# Mutating a minibinder against a HEPN domain-containing protein

Target, a HEPN domain-containing protein: MKHEPESEARRWLLQAKHDLDDANFSSEGERFNLACFLSQQAAEKALKAYLMANKKEPWGHSVAELCEMASLKDSDFRNIKKRAATLDIYYIPTRYPNGLPGGIPSEAYLKEDAQRALSICNEVIDLVEKKIGIVKI

Starting binder: SREETIEESFDALADVITGGGSEEEFERLLEELKASQFPETAEEFERLEAEMAELFEQQQEVRRARREQ

Co-folded model of the target and the binder:
Amino acid sequence: MKHEPESEARRWLLQAKHDLDDANFSSEGERFNLACFLSQQAAEKALKAYLMANKKEPWGHSVAELCEMASLKDSDFRNIKKRAATLDIYYIPTRYPNGLPGGIPSEAYLKEDAQRALSICNEVIDLVEKKIGIVKI
Amino acid sequence: SREETIEESFDALADVITGGGSEEEFERLLEELKASQFPETAEEFERLEAEMAELFEQQQEVRRARREQ
């Protein structure tokens, strides 16, 4: 059975929304490192959903790169790219081995970090939801 | 390449964390990633391993707490 791009886009977007829900819950429970991690994961999945809905093969895991790919189709993604790209610090492979050596201890994550990450992630998901309805025609 | 393999391993671990996978699956994937490391990066990896393990434990707690609500 072949996979329809619209079906895959919906699957990615639902997963993104689930990750964001877990991120919000985590932040409320003061698990700020988890909230930041999940915010990056959610934004990545949302951007992949947009690209799949526009029949583009998404590649990579960088929010910055995925936003750039999306911006080639719709300039609204360029407007959020700089903010969204900051989530890449929470994509663990960007810090290993030549970035920040080793892990970041959980106590180094602040409530303000989590709140900012959640806000950015919400912006990305909201934009993707808005644009996917246009593509389905 | 080795970089692509490492990223794939981290992505698999992230999928287990976000998808609510089992502790057995998480530990298996983590051991596979550890086995792919060079001896000269083992200490740095140990710290990253601790970070990943904490994220997994926290997410299990979150999933459990949300199910009970």
């Amino acid at each position: 059975m072949k996979h329809e791009p619209e079906s895959e886009a919906r699957r990615w977007l639902l997963q993104a929304k689930h990750d964001l829900d877990d991120a919000n819950f985590s932040s409320e429970g003061e698990r700020f490192n988890l909230a930041c991690f999940l915010s990056q994961q959610a934004a990545e999945k949302a951007l992949k959903a947009y690209l799949m809905a526009n029949k583009k093969e998404p590649w990579g895991h960088s929010v910055a790169e995925l936003c750039e790919m999306a911006s080639l189709k719709d300039s609204d993604f360029r407007n959020i790219k700089k903010r969204a790209a900051t989530l890449d610090i929470y994509y663990i492979p960007t810090r290993y081995p030549n970035g920040l050596p080793g892990g970041i201890p959980s106590e180094a994550y602040l409530k303000e970090d989590a709140q900012r990450a959640l806000s950015i992630c919400n912006e990305v998901i909201d934009l993707v939801e808005k644009k996917i309805g246009i593509v389905k025609i | 390449s080795r970089e692509e393999t490492i990223e794939e391993s981290f992505d698999a671990l992230a999928d287990v964390i976000t998808g609510g996978g089992s502790e057995e699956e998480f530990e298996r994937l983590l051991e596979e990633l550890k086995a792919s490391q060079f001896p000269e990066t083992a200490e740095e990896f140990e710290r990253l391993e601790a970070e990943m393990a904490e994220l997994f434990e926290q997410q299990q707690e979150v999933r459990r707490a949300r199910r009970e609500q």

All structures and binding outcomes here are computed predictions, and none has been measured in an experiment.

## L55→G

The first mutant modeled is L55→G, and it appears to impair binding severely. In the starting design, which is the initial baseline, this helix 3 leucine rests against target N33, L34 and F37. With glycine, the binder cannot be placed reliably. Losing a hydrophobic anchor is a likely cause, and glycine may also loosen the helix.

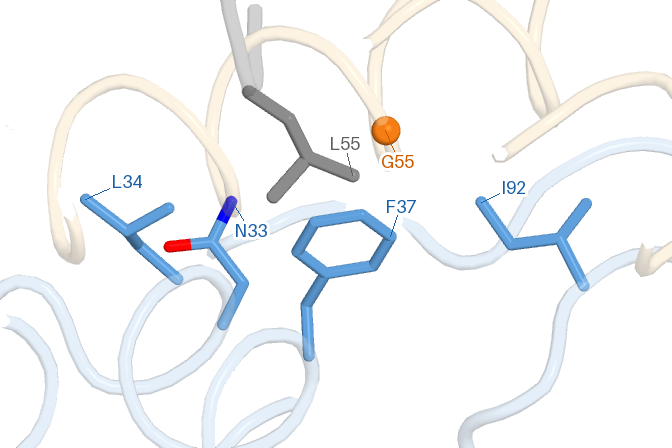
L55→G, overlaid on the earlier pose, near target N33, L34, F37 and I92, with the old side chain gray, the new one orange and target residues blue. The close-ups each come from a single predicted structure, whose polar contacts are dashed; the text follows the consensus of the predictions, so the two can differ.

## R47→A

Carrying R47→A, the binder is predicted to bind more strongly and becomes the baseline. Either residue at this helix 3 position touches target G102. Binder E51 gains contact with target I92 and a hydrogen bond to Y96, and binder F10 reaches target Y91. Binder D11 loses its hydrogen bond to Y91, and F45 leaves target Y96. A small side chain may let the helix settle better against the target loop.

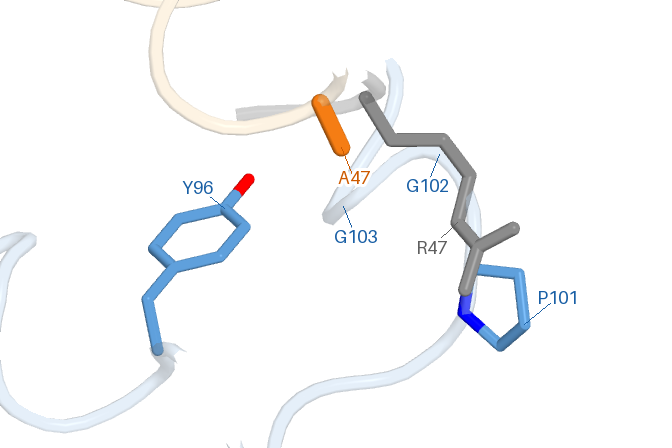
R47→A beside target Y96, P101, G102 and G103.

## F45→M

For F45→M, the prediction is much weaker binding than the baseline. Neither side chain at this helix 3 position keeps a lasting hold on the target, yet the binder moves: its Q59 meets target L38, and its Q69 leaves target F25. Direct contacts do not explain the size of the loss. The phenylalanine may support the binder's own fold.

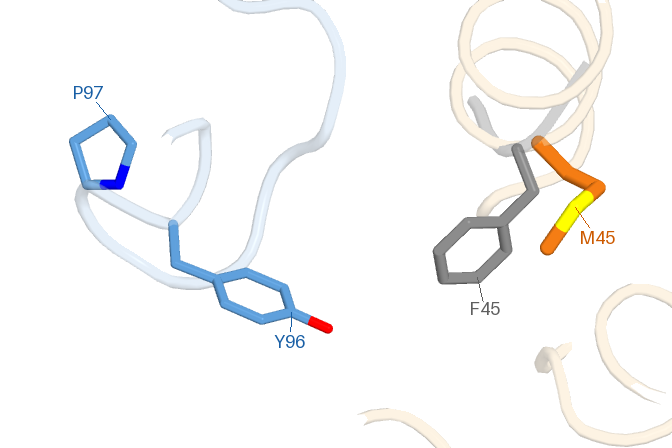
F45→M with target Y96 and P97.

## E51→D

Predicted affinity falls with E51→D. The glutamate, in helix 3, lies against target I92, forms a salt bridge with R95 and hydrogen-bonds to Y96. Aspartate keeps only the salt bridge. The charge is the same, so the missing methylene probably matters for reach.

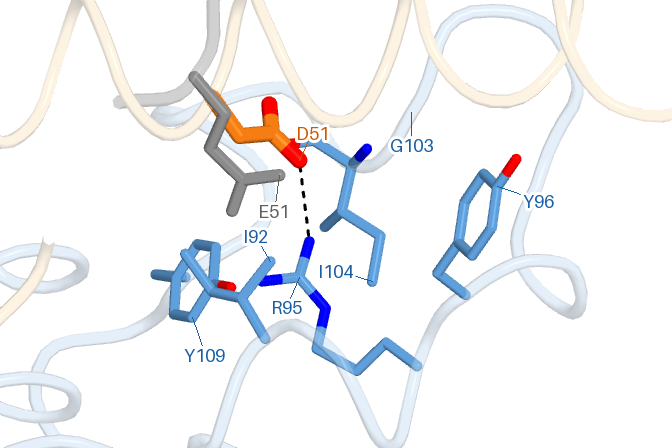
E51→D among target I92, R95 and Y96.

## I6→S/R63→W

Modeled together, I6→S/R63→W appear to damage binding badly. In the baseline, I6 in helix 1 has no persistent partner on the target, and R63 in helix 3 only grazes target H18 and D22. The mutant has no dependable bound position, and this pair alone cannot show which mutation is responsible.

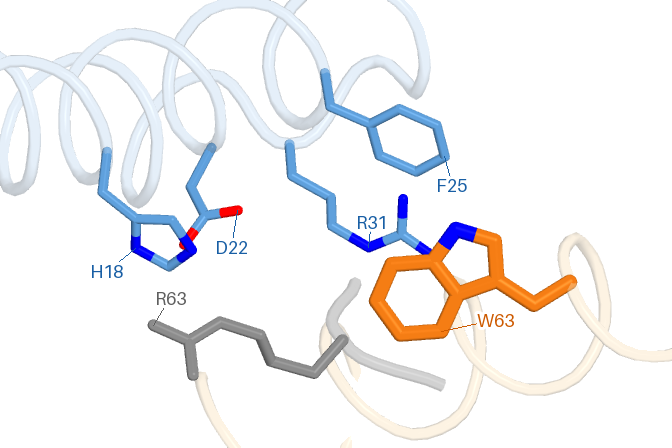
R63→W, overlaid on the earlier pose, near target H18, D22, F25 and R31.

## E44→D/E51→D

With E44→D/E51→D, the binder's computed interaction is weaker than the baseline's. Binder E44, in helix 3, gives up its contact with target P97, and D44 only brushes Y96 and P101. Binder D51 is left in marginal contact with target R95 and the nearby loop, without a salt bridge. Since E51→D is unfavorable alone, the cost of E44→D is uncertain.

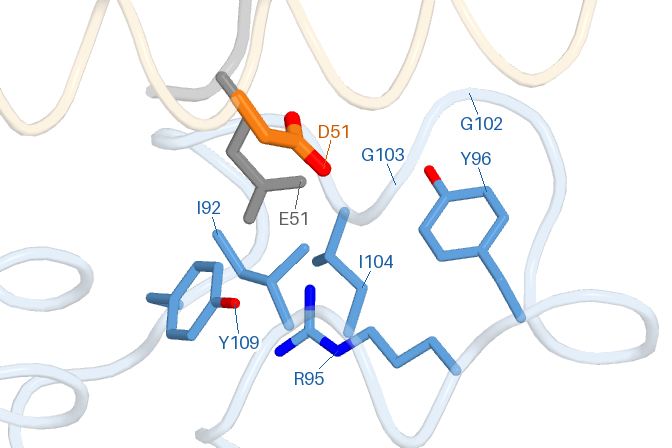
E51→D in the double mutant, with target R95, Y96, G103 and I104.

## Q58→L

The prediction for Q58→L is essentially no change, and the baseline keeps glutamine. Both residues lie on helix 3 against target R31 and L34, but leucine cannot hydrogen-bond to N33. Either that bond contributes little or the more hydrophobic contact makes up for it.

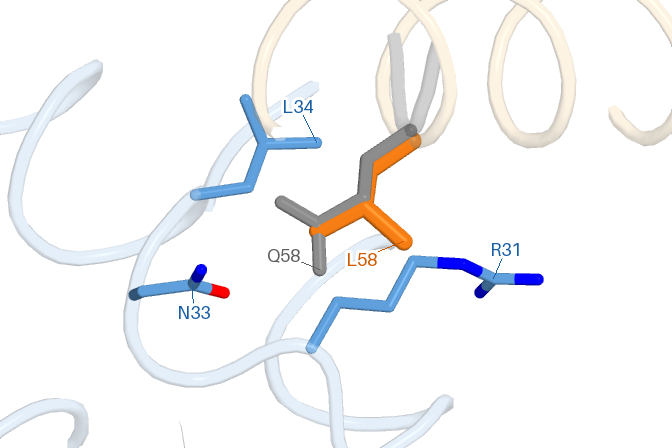
Q58→L beside target R31, N33 and L34.

## R63→W

Expected affinity drops sharply with R63→W alone. Although the arginine is only in light contact with target H18 and D22, replacing it leaves the binding arrangement unresolved. This mutation is therefore enough to account for the earlier I6→S/R63→W result. Losing positive charge near an acidic residue is a plausible cause, perhaps compounded by tryptophan's bulk.

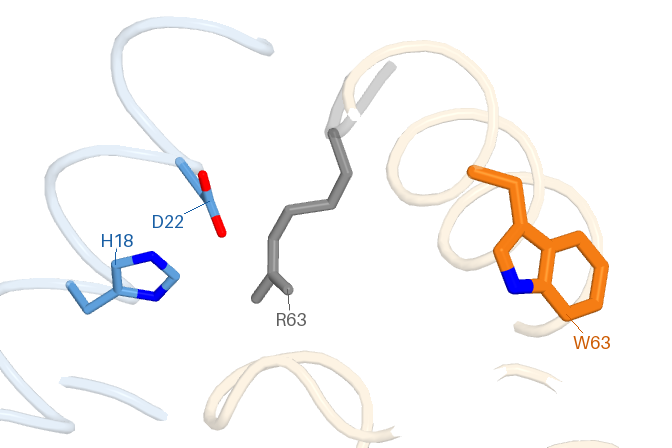
R63→W, overlaid on the earlier pose, near target H18 and D22.

## L55→I/V62→F

In the model, L55→I/V62→F greatly impairs binding. Binder I55 keeps target F37 but loses N33 and L34. Farther along helix 3, F62 retains the valine's contacts with target F25, S26 and R31 and adds G29 and L34, while binder A65 and Q69 come away from F25. The larger ring may displace the end of the helix, but the two effects cannot be separated.

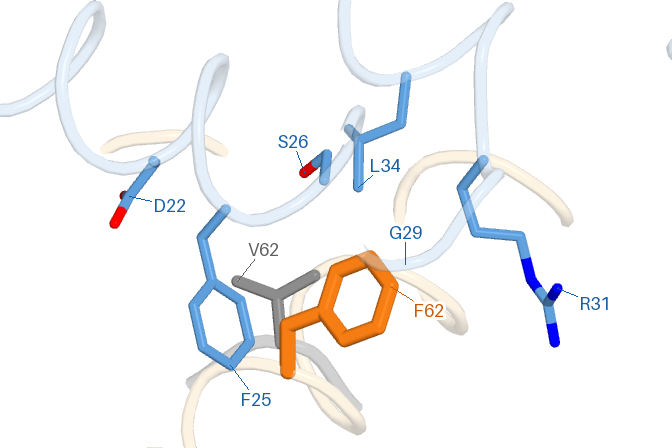
V62→F among target F25, S26, G29, R31 and L34.

## E7→S/E51→I

Carrying E7→S/E51→I, the binder is expected to hold the target less well. In helix 1, S7 hydrogen-bonds to target H61, which the glutamate simply touched. Binder I51 contacts target G102 but loses I92, R95 and Y96, and binder F10 leaves target Y91. The lost polar bonds at position 51 are a likely cause, though neither mutation is isolated.

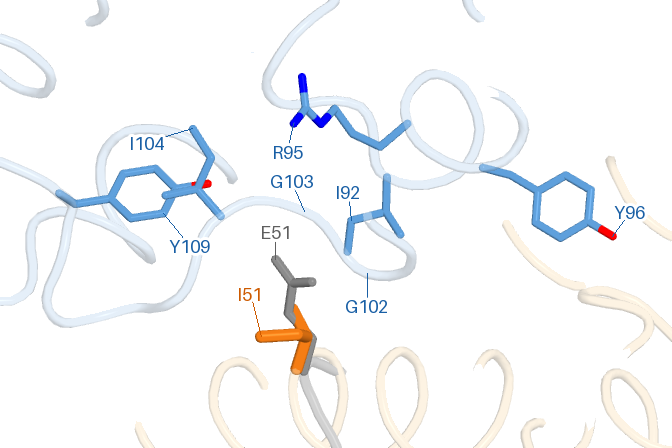
E51→I with target I92, R95, Y96 and G102.

## E51→L

E51→L is predicted to weaken binding relative to the baseline. Leucine preserves the contact with target I92 but cannot bond to R95 or Y96. Binder Q59 gains target L38, while F10, A47 and Q58 lose their links to target Y91, G102 and N33, respectively. Taken with the aspartate result, this suggests that the site needs both glutamate's length and its carboxylate.

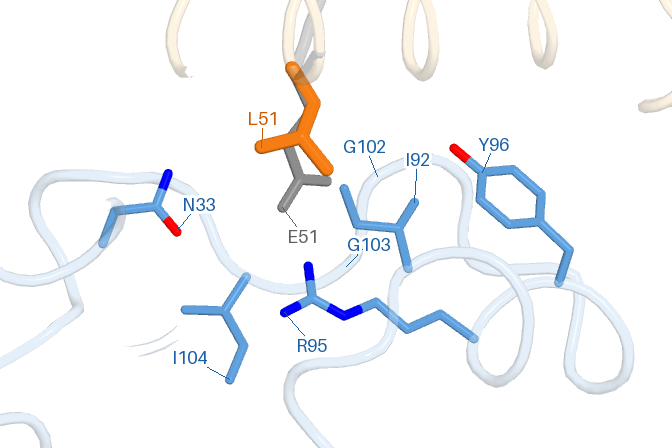
E51→L beside target I92, R95 and Y96.

## L55→V

Computed affinity diminishes with L55→V. Like isoleucine, valine reaches target F37 but not N33 or L34. Binder Q37 and T41 pick up hydrogen bonds to target Y96, while E51 loses its own and F10 leaves target Y91 and I92. Leucine, which branches farther from the backbone, seems to fill this site better than β-branched residues do.

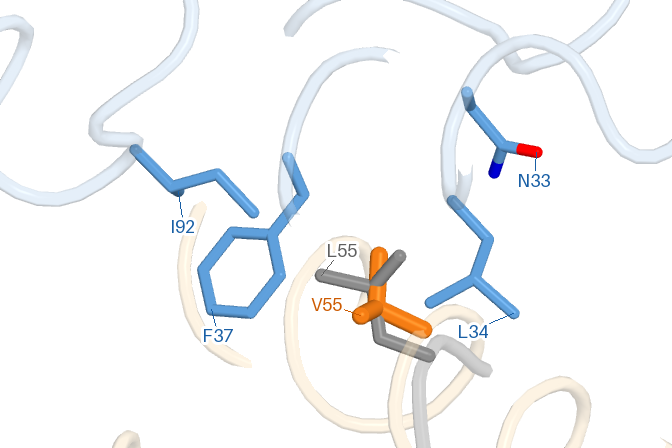
L55→V near target N33, L34, F37 and I92.

## F10→Y

The next mutant modeled is F10→Y, which appears to enhance binding and becomes the baseline, retaining R47→A. In helix 1, tyrosine keeps the phenylalanine's contacts with target F37, Y91, I92 and P93, and binder T18 now touches F37 too. The hydroxyl may suit the polar edge of this hydrophobic patch, but no new hydrogen bond appears here to explain the gain.

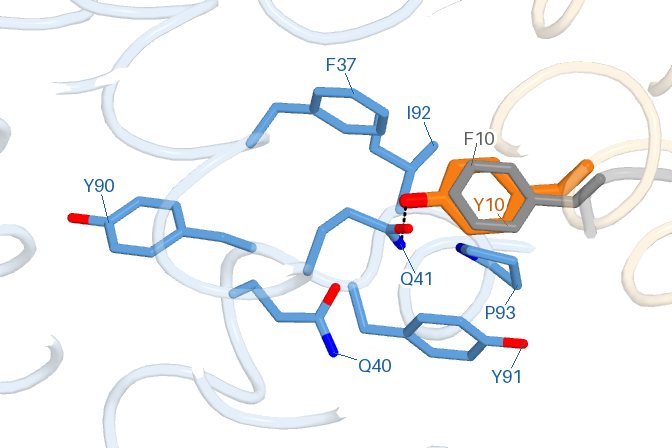
F10→Y among target F37, Q41, Y91, I92 and P93.

## A12→E

With A12→E, the predicted interaction is weaker than the baseline's. Neither residue at this helix 1 position engages the target consistently, and the only contact lost is between binder T18 and target F37. The effect is probably indirect, and the contacts leave its cause unclear.

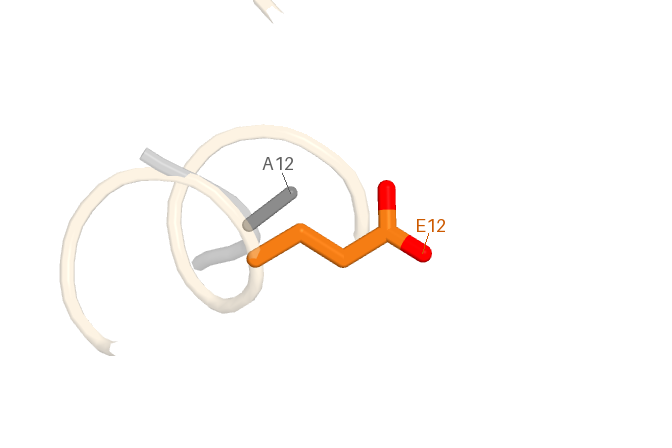
A12→E, with no target residue close enough to be drawn.

## D11→N/Q59→L

The prediction for D11→N/Q59→L is improved binding, and both mutations join the baseline. In helix 1, N11 keeps the hydrogen bond to target H61, rests against that residue and adds a hydrogen bond to Y91. In helix 3, L59 trades glutamine's hydrogen bond to target D22 for nonpolar contact, keeps L34 and gains L38. Binder I17 and T18 lose touch with target F37 and Q41, respectively. An amide that can both donate and accept hydrogen bonds could help, as could a leucine beside leucines, but neither is tested alone.

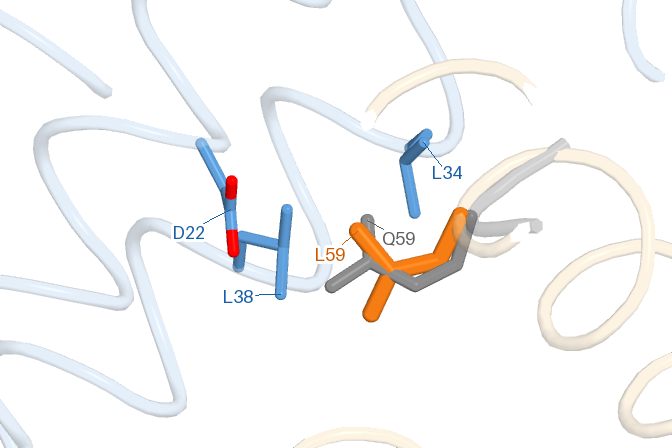
Q59→L beside target D22, L34 and L38.

## R63→S

Predicted affinity is greatly reduced by R63→S. In this baseline the arginine forms a salt bridge with target D22, whereas serine has no stable partner. The binder repositions, its I6 and L48 losing links to target Y96 and its E44 leaving target P97. Since both small and bulky replacements fare poorly, the long, positively charged side chain is probably what matters.

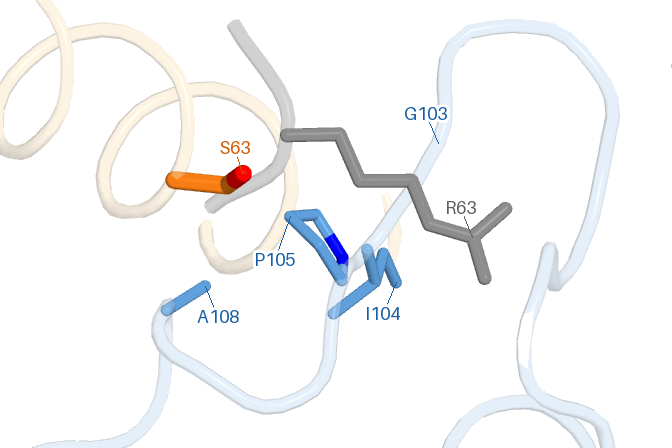
R63→S, with the old binder overlaid on the new pose, near target G103, I104, P105 and A108.

## E61→D

As modeled, E61→D leaves binding about the same and is not carried forward. The shorter helix 3 side chain gives up the salt bridge with target R31 and only skims it. Binder R66 gains a salt bridge to target D21 and E51 reaches target G103, while binder A65 leaves target F25. The bridge to R31 seems dispensable, or its loss is offset.

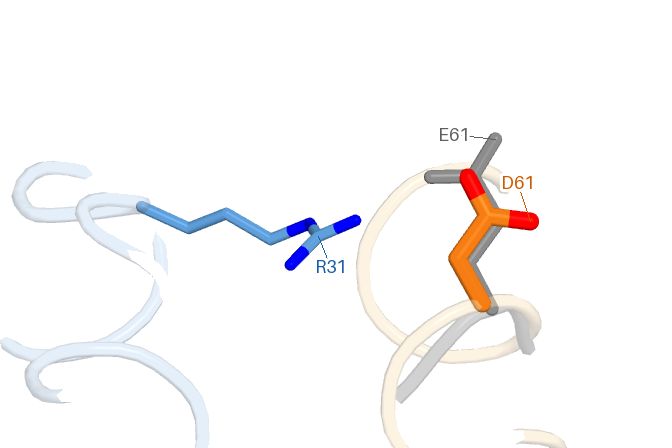
E61→D beside target R31.

## E51→K/Q58→Y

Carrying E51→K/Q58→Y, the binder is predicted to bind far more weakly, and its position on the target is uncertain. Lysine replaces the acidic partner of target R95 with a like charge, while tyrosine adds bulk where glutamine met target R31, N33 and L34. Repulsion would fit the other results at position 51, but the tyrosine may contribute.

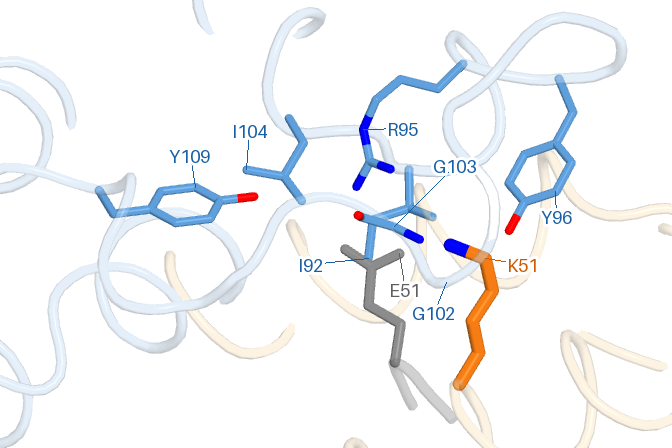
E51→K, overlaid on the earlier pose, near target I92, R95 and Y96.

## A65→F

For A65→F, predicted binding is roughly unchanged, so the baseline stands. The alanine, near the end of helix 3, touches target F25, but phenylalanine makes no lasting contact. Binder V62 and Q69 also leave F25, while binder R66 exchanges simple contact with target D21 for a salt bridge. This edge of the interface seems to tolerate rearrangement.

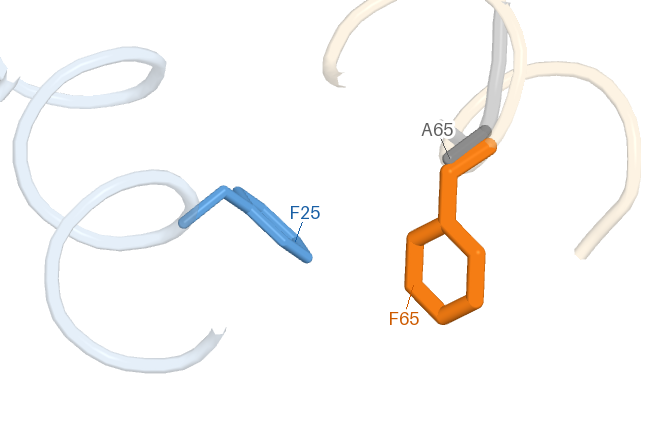
A65→F near target F25.

## The resulting design

The best design carries F10→Y/D11→N/R47→A/Q59→L. Its predicted binding is far better than that of the start, and its interface is modeled with confidence.

Final binder: SREETIEESYNALADVITGGGSEEEFERLLEELKASQFPETAEEFEALEAEMAELFEQLQEVRRARREQ

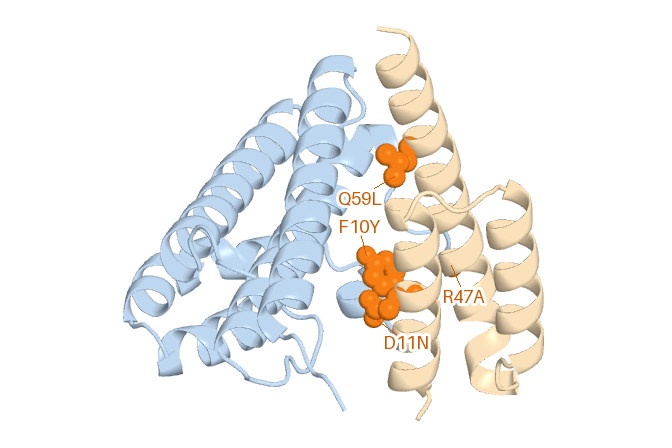
The whole final complex, with the target pale blue, the binder pale orange and the side chains that differ from the start as orange spheres.

## What this target wants from a binder

The predictions favor a hydrophobic center built around target L34, F37, L38 and I92. Binder position 55 does best as leucine, against L34 and F37. Position 10 prefers tyrosine to phenylalanine: its ring meets target F37 and Y91 to P93, and in the final model it also hydrogen-bonds to target Q41. Leucine at binder 59, reaching target L38, and asparagine at 11, bonding to target H61 and Y91, are favored as a pair.

On either side of that center, the models favor long charged side chains: glutamate at binder 51 for target R95, and arginine at binder 63 for target D22. Alanine is preferred to arginine at binder 47, beside the target loop around P101 and G102. Binder positions 58, 61 and 65 accept the single mutations tried, with no predicted gain.

The predictions argue against glycine or β-branched residues at binder 55, against shortening or neutralizing E51, and against replacing R63. Charge reversal at 51 and a large ring at 62 are suspect, though each appears only in a double mutant. They also favor keeping binder F45 and A12, where mutation weakens modeled binding even without steady contact with the target.